# Designing a minibinder against a DUF86 protein

A helical surface that mixes greasy and charged side chains poses a double problem. A binder must cover the nonpolar groups closely, and it must offer new partners to any polar groups it takes away from water. The site studied here, on a DUF86 domain-containing protein from Sphingobacteriaceae, was of this kind, with leucine, methionine and valine lying among glutamines, glutamates and arginines.

Target sequence: MRNDTLNDKTRLLHILEAISEIESYIITVDHSTFLDSSLVRNATLMQIQVIGEAVSHLSESLKSQSPEAEWRQIRSTRNIIAHQYFGIDFEIVWDIASVKLPIFKNQVQHILATSFNEPF

Starting minibinder, 78 residues: DDDDDDRRSARYRFLYRRFKRLKERNKDGDDGPVAALARRILRHAIRYMETYDDDDFDDDQLDAIYQVLKALIEFFNN

Predicted starting complex, target first:
């Protein structure tokens, strides 16, 4: 077991930072360029793993208080990507980055505002 | 799993040193939006590695970091 000194609030903030990084990548490039760019693809995959790891360390109490958030689906993307390196479907990665993560970002922002009194 | 922790720590130190050298070699230049993006990716990879202790990274995380480093080296060498 890792001795983790981070808490739920800090992990949520790291999740937001990682999502913001991915947003900056996909704002700069279009879909076609994303599929062709080893740099952007791998940077996005790294940030998805950051998000999945942070989600896996959030307390079960926090997750049960916010059941509308897609905790399981976000955490599992890390495992699917890591295990399927040679078969990674970058259309799925694009969908995660461009569709799923913006929704999850809003959910995380809401949790921070309601459970931790963070300003918007 | 002290031996696995030592191996991961050595991988971390190798990757971290490589990122820092790459940043120093490529710290300036207005080469347009793609080069600016590459430098942003480089800075944030370093920040990610500096946010956590060297023994907090598992092999999957280090593999992902390595792929970013490789892609950055290829970008800046071409």
């Amino acid at each position: 077991m890792r001795n983790d000194t981070l808490n739920d609030k800090t992990r949520l903030l790291h999740i937001l930072e990682a999502i913001s990084e991915i947003e900056s990548y996909i704002i700069t490039v279009d879909h076609s360029t994303f599929l062709d760019s080893s740099l952007v693809r791998n940077a996005t995959l790294m940030q998805i793993q950051v998000i999945g790891e942070a989600v896996s360390h959030l307390s079960e109490s926090l997750k049960s208080q916010s059941p509308e958030a897609e905790w399981r689906q976000i955490r599992s993307t890390r495992n699917i990507i890591a295990h399927q390196y040679f078969g990674i479907d970058f259309e799925i990665v694009w969908d995660i980055a461009s569709v799923k993560l913006p929704i999850f970002k809003n959910q995380v922002q809401h949790i921070l505002a309601t459970s931790f009194n963070e300003p918007f | 799993d002290d031996d696995d922790d030592d191996r991961r720590s050595a991988r971390y130190r190798f990757l971290y040193r490589r990122f820092k050298r790459l940043k120093e070699r490529n710290k300036d230049g207005d080469d347009g939006p793609v080069a600016a993006l590459a430098r942003r990716i480089l800075r944030h990879a370093i920040r990610y590695m500096e946010t956590y202790d060297d023994d907090d990274f598992d092999d999957d995380q280090l593999d992902a970091i390595y792929q970013v480093l490789k892609a950055l080296i290829e970008f800046f060498n071409n």

All structures and binding outcomes described here were computed, and none was measured.

The starting binder faced the target with helices 2 and 3 and the loop between them. Its Ile41 and Val68 covered the nonpolar region around target Leu39 and Met46, while its Arg40, Arg47 and Asp58 formed salt bridges with target Glu21, Glu17 and Arg78, respectively. Each round applied replacements to the current lead, meaning the best design so far, and compared the variant with it.

## Round 1: Gln61His and Phe75Tyr

On binder helix 3, Gln61 only grazed target Arg2, Gln49, Glu53 and Arg78, while Phe75 rested against target Leu39. With Gln61His and Phe75Tyr, predicted target engagement was comparable to that of the starting design, which remained the lead.

The histidine settled against target Gln49, but the tyrosine found no lasting partner. A gain may have offset a loss, or both replacements may have mattered little.

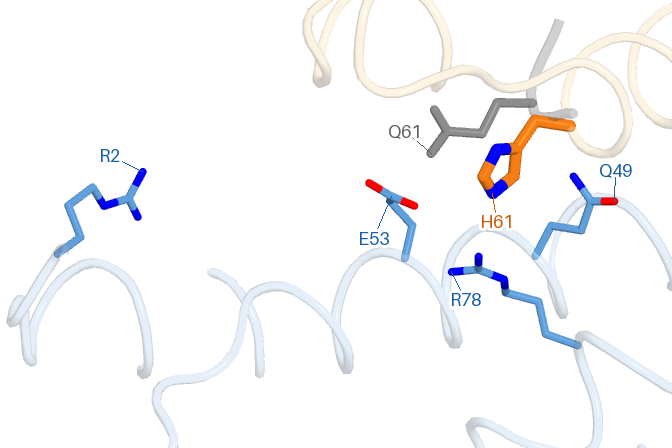
Gln61His is shown with the old side chain in gray, the new one in orange, and target Arg2, Gln49, Glu53 and Arg78 in blue. These views use one predicted model apiece and draw its polar contacts as dashes; the discussion ignores those that don't recur across predictions.

## Round 2: Gln61Leu

The binder's loosely engaged Gln61 was next changed to leucine alone. After Gln61Leu, the binder showed a predicted gain in affinity, and this variant became the current lead.

Leucine fitted against target Gln49, Val50 and Glu53, and binder Asp56 gained a salt bridge with target Arg11. Even glutamine and glutamate have hydrocarbon stems, and together with the valine these probably offered a surface better suited to leucine than to an amide.

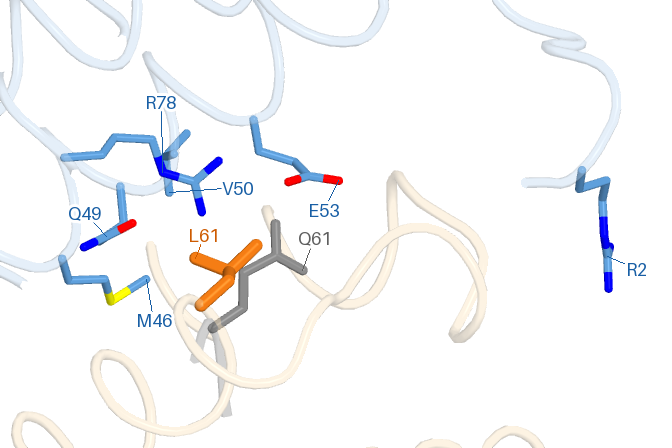
Gln61Leu is shown with target residues including Gln49, Val50 and Glu53.

## Round 3: Ala64Val

Ala64, on binder helix 3, touched target Met46 and Gln49. In the Ala64Val variant, the modelled interaction was preserved at about the same strength, and the lead stayed as it was.

Valine reached target Leu45, Met46 and Ile81, but the binder shifted, trading some contacts elsewhere for others. The extra bulk was apparently accommodated without net benefit.

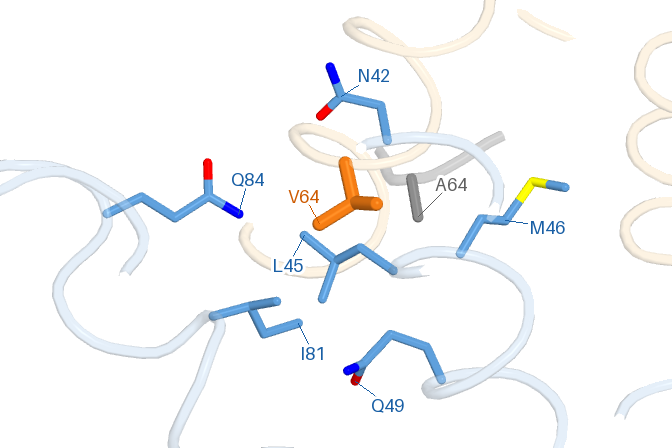
Ala64Val is shown among target residues including Leu45, Met46, Gln49 and Ile81.

## Round 4: Leu37Phe and Phe75Leu

Binder Leu37, on helix 2, lay against target Tyr25 and Thr28, and binder Phe75 against target Leu39. The variant with Leu37Phe and Phe75Leu showed poorer predicted binding and was dropped.

The new phenylalanine met target Tyr25, Leu39 and Val40, while the new leucine scarcely reached Leu39. Binder Arg40 also lost its hydrogen bond to target Ser24. Either replacement could have unsettled the fit.

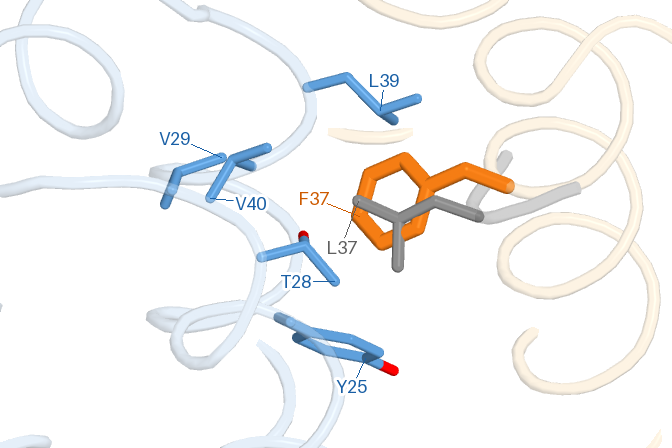
Leu37Phe is shown beside target Tyr25, Thr28, Val29, Leu39 and Val40.

## Round 5: Ala64Trp and Ala71Thr

Binder Ala64 touched target Met46 and Gln49, and Ala71, further along helix 3, touched target Leu39. Introduced together, Ala64Trp and Ala71Thr were a large setback for predicted binding.

Tryptophan spread across target Leu45, Met46, Gln49, Ile81 and Ile88 and hydrogen-bonded to Asn42, while threonine met target Ser38 and Leu39. However, the binder moved, and its Tyr52 lost a hydrogen bond to target His14. The bulky indole may have gained local contact at the expense of the overall fit, although the threonine could also have contributed.

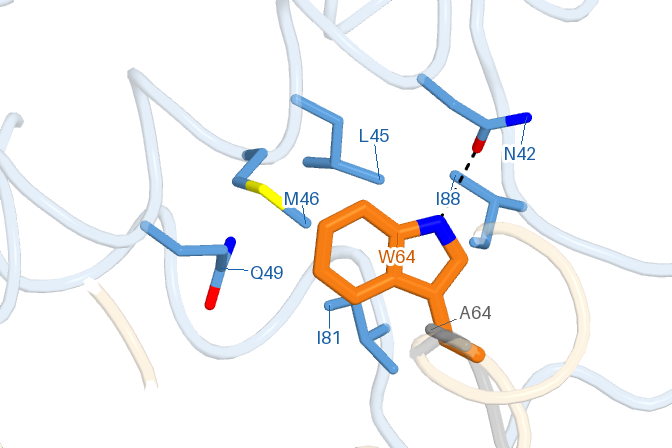
Ala64Trp is shown near target Asn42, Leu45, Met46, Gln49, Ile81 and Ile88, with the old binder laid onto the new pose.

## Round 6: Val68Ile and Leu72Tyr

On binder helix 3, Val68 contacted target Asn42 and Met46, and Leu72 contacted target Leu39. The predicted effect of Val68Ile with Leu72Tyr was reduced target engagement relative to the current lead.

Both larger residues kept those partners, and isoleucine added target Ala43. Elsewhere, the binder loop lost its hold on target Arg11. Added bulk may have disturbed distant contacts, but neither replacement was tested alone.

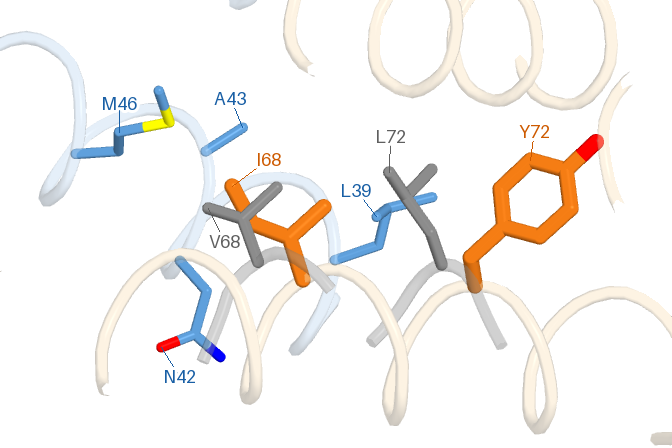
Val68Ile and Leu72Tyr are shown with target Leu39, Asn42, Ala43 and Met46.

## Round 7: Asp58Gln

Asp58, in the binder loop, formed a salt bridge with target Arg78 while sitting near the like charge of target Glu53. After Asp58Gln, the binder showed a large loss in predicted affinity.

Glutamine held no stable contact, the pose changed, and the bridge from binder Asp56 to target Arg11 disappeared. Any relief of repulsion was apparently outweighed by the loss of a loop anchor.

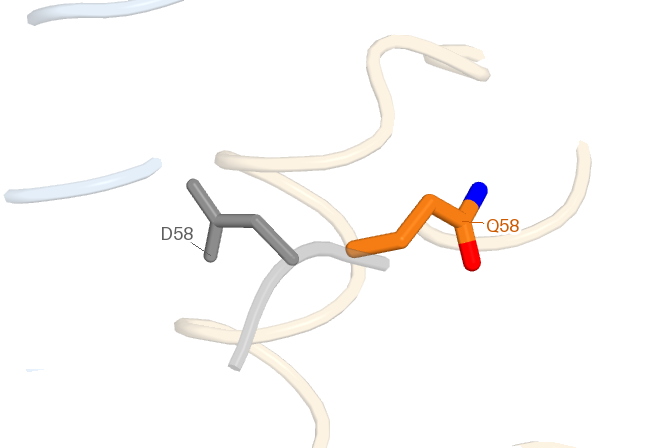
Asp58Gln is shown with no target residue close enough to be drawn.

## Round 8: Ala38Trp

Ala38, on binder helix 2, made only glancing contact with target Leu39. In the Ala38Trp variant, the computed interaction was greatly weakened.

Tryptophan engaged that leucine no better, and contacts with target Thr28 and Arg11 were lost elsewhere. The local contacts did not explain so large a drop, though the ring may have crowded the binder's own helices.

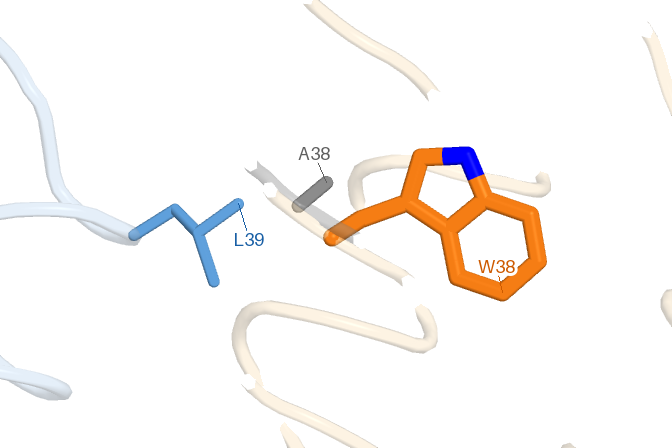
Ala38Trp is shown with target Leu39.

## Round 9: Ala45Val

Ala45, also on binder helix 2, lay just within reach of target Met46. The Ala45Val variant showed essentially unchanged predicted binding and was not carried forward.

Valine made firmer contact with the methionine, but binder Phe75 slipped off target Leu39. These nonpolar changes may have cancelled.

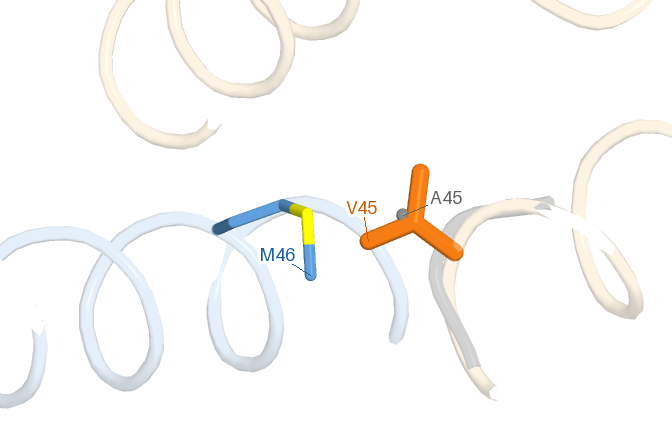
Ala45Val is shown beside target Met46.

## Round 10: Ala64Gly

This replacement removed the methyl group with which binder Ala64 touched target Met46 and Gln49. Ala64Gly was a neutral change for predicted binding, and alanine was retained.

Glycine only brushed those residues, while a backbone hydrogen bond appeared between binder Asp60 and target Gln49. Taken with the valine result, this suggested that the position tolerated several small residues.

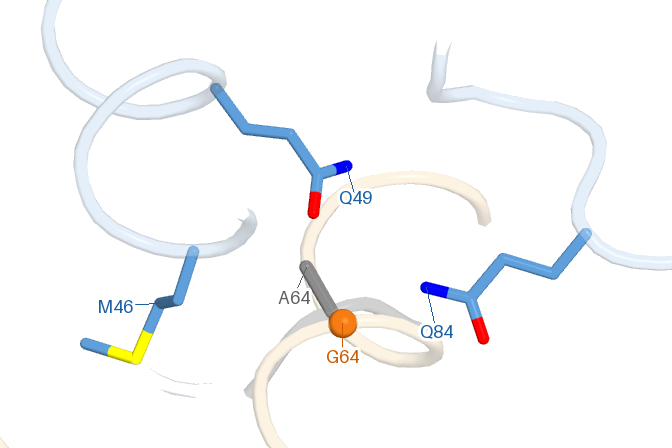
Ala64Gly is shown with target Met46, Gln49 and Gln84.

## Round 11: His44Tyr and Ala71Leu

His44, on binder helix 2, leaned on target Glu21 and hydrogen-bonded to target Gln47, while binder Ala71 touched target Leu39. With His44Tyr and Ala71Leu, predicted target engagement improved, and both joined Gln61Leu in the current lead.

Tyrosine kept the histidine's interactions and also lay against target Met46 and Gln47. Leucine spanned target Ser38, Leu39 and Asn42. Covering more surface while preserving the hydrogen bond probably helped, though the credit could not be divided between the replacements.

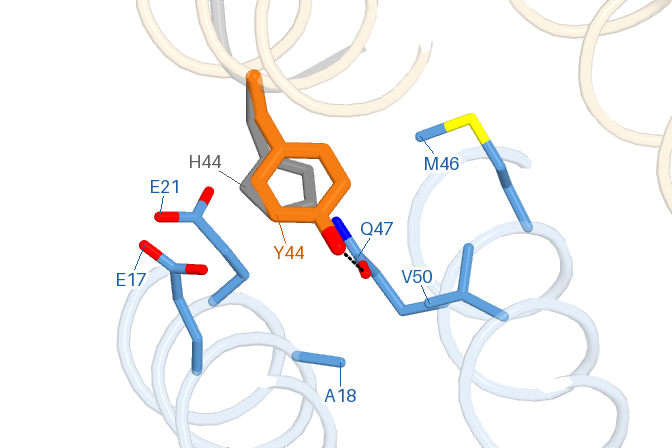
His44Tyr is shown with target residues including Glu21, Met46 and Gln47.

## Round 12: Ile65Val and Leu72Ile

On binder helix 3, Ile65 contacted target Met46, and Leu72 contacted target Leu39. After Ile65Val and Leu72Ile, the binder showed a loss in predicted affinity relative to the new lead.

Valine still reached the methionine, but isoleucine hardly met target Leu39. Shortening one side chain and moving the branch point of another may have loosened the fit, conservative as both changes were.

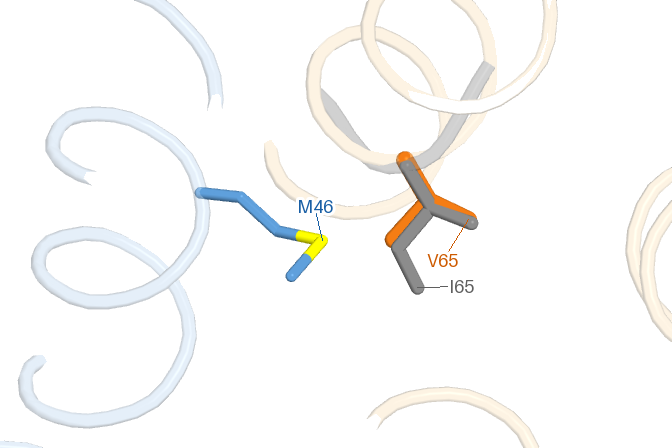
Ile65Val is shown beside target Met46.

## Round 13: Tyr52Asn

Tyr52, in the binder loop, nestled against target Leu6, Arg11 and His14 and hydrogen-bonded to that histidine. In the Tyr52Asn variant, the modelled interaction was severely weakened.

Asparagine made no persistent contact with the target. Although it can form hydrogen bonds, it presumably lacked the reach and broad face of the aromatic ring.

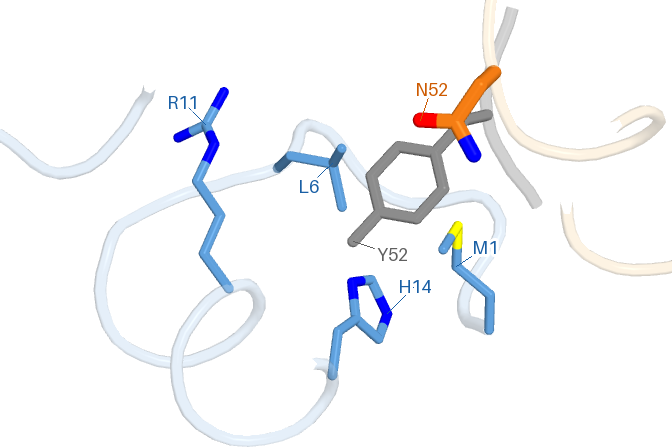
Tyr52Asn is shown with target Met1, Leu6, Arg11 and His14.

## Round 14: Ile41Lys and Ala64Val

Ile41, on binder helix 2, sat among target Tyr25, Leu39 and Ala43, and binder Ala64 touched target Met46 and Gln49. The variant with Ile41Lys and Ala64Val showed far poorer predicted binding.

The binder could not be placed reliably, so no new contacts could be read. Because Ala64Val alone had been tolerated in an earlier lead, the likelier cause was lysine, whose charge would be costly to bury in a nonpolar patch.

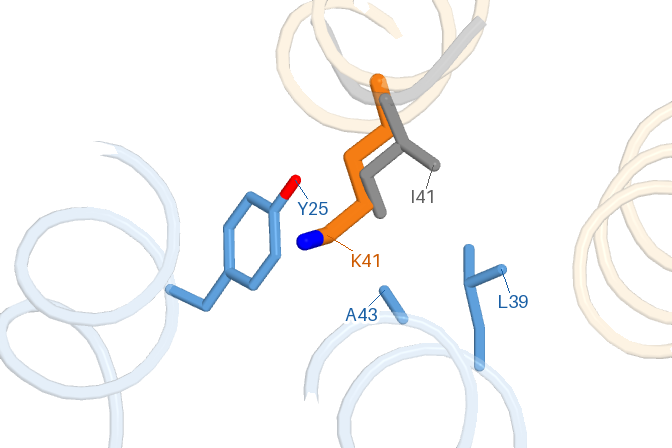
Ile41Lys is shown with target Tyr25, Leu39 and Ala43, with the variant laid onto the earlier design's pose.

## Round 15: Asp58Ser

Binder Asp58 still paired with target Arg78, close to target Glu53. Introduced into this lead, Asp58Ser was a neutral change for predicted binding and was not adopted.

Serine hydrogen-bonded to both target residues, with a backbone hydrogen bond to Glu53 as well. A negative charge therefore seemed dispensable if a short polar residue kept the loop attached, which the longer glutamine had not done in the earlier lead.

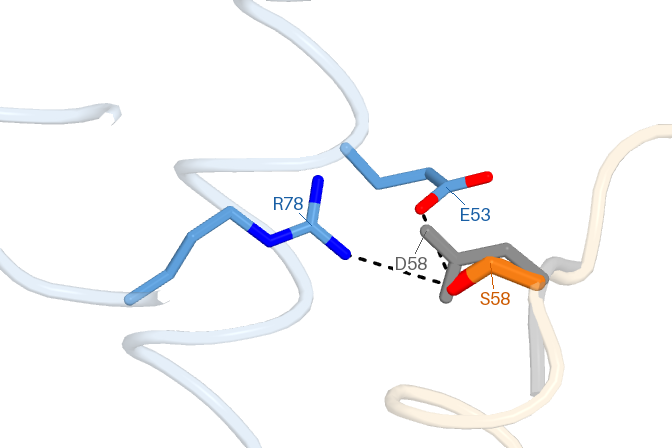
Asp58Ser is shown with target Glu53 and Arg78.

## Round 16: Arg40Tyr

Arg40, on binder helix 2, formed a salt bridge with target Glu21 and lay hydrogen-bonded against target Ser24. The predicted effect of Arg40Tyr was sharply reduced target engagement.

No trustworthy arrangement of the complex emerged. A rigid, neutral ring probably could not replace a flexible cation beside the glutamate.

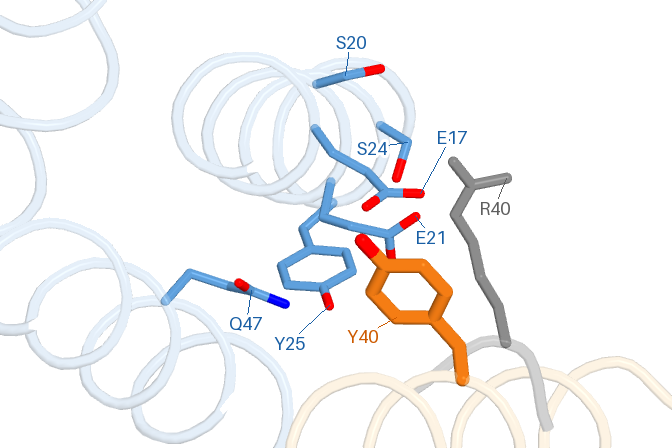
Arg40Tyr is shown near target residues including Glu21 and Ser24, with the variant laid onto the earlier design's pose.

## Round 17: Leu61Ala

Binder Leu61 covered target Gln49, Val50 and Glu53. After Leu61Ala, the binder showed a large loss in computed affinity.

Alanine only skimmed target Gln49, and the binder loop lost its salt bridges to target Arg11 and Arg78. Nonpolar character alone was evidently insufficient. Leucine's length probably filled the space and steadied the neighbouring loop.

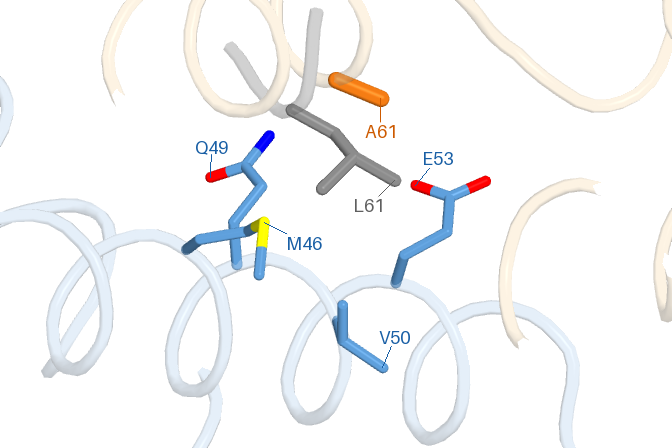
Leu61Ala is shown with target Met46, Gln49, Val50 and Glu53.

## Round 18: Tyr44Gln and Asp58Gln

Binder Tyr44 contacted target Glu21, Met46 and Gln47, while binder Asp58 bridged to target Arg78. In the variant with Tyr44Gln and Asp58Gln, the predicted interaction was greatly weakened.

Binder Gln44 hydrogen-bonded to target Glu17, Glu21 and Gln47 but no longer touched Met46. Binder Gln58 again lacked a stable partner, and the pose shifted. Since Asp58Gln alone had been very damaging earlier, the effect of Tyr44Gln remained uncertain, except that its hydrogen bonds did not rescue the pair.

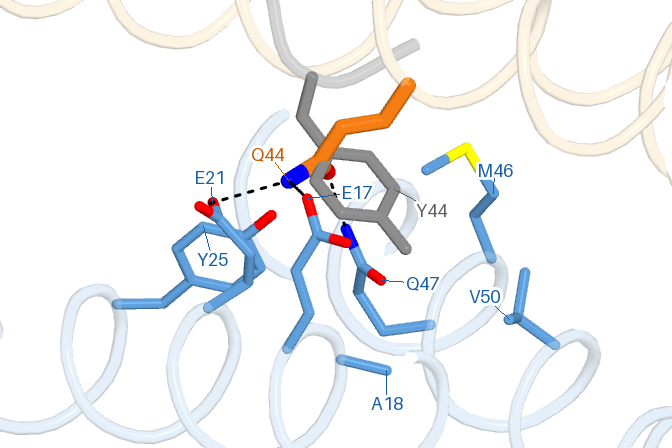
Tyr44Gln is shown with target residues including Glu17, Glu21, Met46 and Gln47.

## The final design

The best design overall was the lead from round 11, which carried Gln61Leu, His44Tyr and Ala71Leu. It was predicted to bind better than the starting design, and its interface was modelled with confidence.

Final sequence: DDDDDDRRSARYRFLYRRFKRLKERNKDGDDGPVAALARRILRYAIRYMETYDDDDFDDDLLDAIYQVLKLLIEFFNN

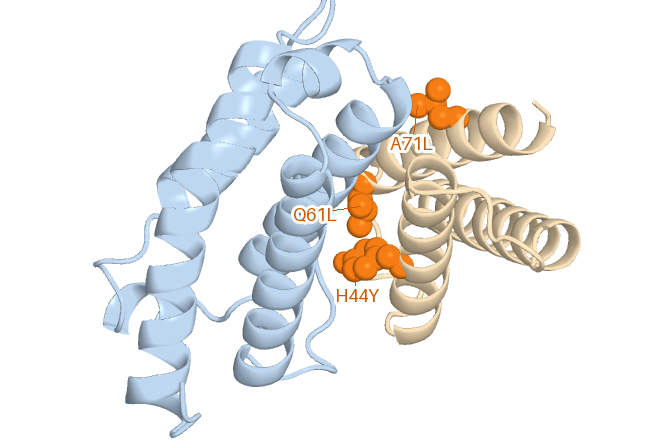
The final complex is shown with the target in pale blue, the binder in pale orange, and side chains that differ from the start as orange spheres.

## What this target wants from a binder

The predictions favored fitted nonpolar side chains over target Leu39, Met46 and Val50. Leucine at binder position 61 had the clearest support, and binder Ile41, Ile65, Val68 and Leu72 also lined this surface, although they were changed only in paired replacements. Binder Tyr44 and Leu71 were favored together, as a hydrogen-bonding ring and a larger aliphatic group.

Around this core, the predictions favored specific polar anchors on the binder: arginine at 40 facing target Glu21, tyrosine at 52 reaching target His14, and a short polar residue, aspartate or serine, at 58 facing target Arg78. Binder position 45 accepted alanine or valine, and position 64 accepted glycine as well.

The predictions disfavored shrinking binder Tyr52 or Leu61, and placing tryptophan at 38, tyrosine at 40 or glutamine at 58. Less directly, they warned against a charge at binder position 41 and a large ring at 64. Extra local contact was no guarantee of better predicted binding, particularly when the loop lost its anchors.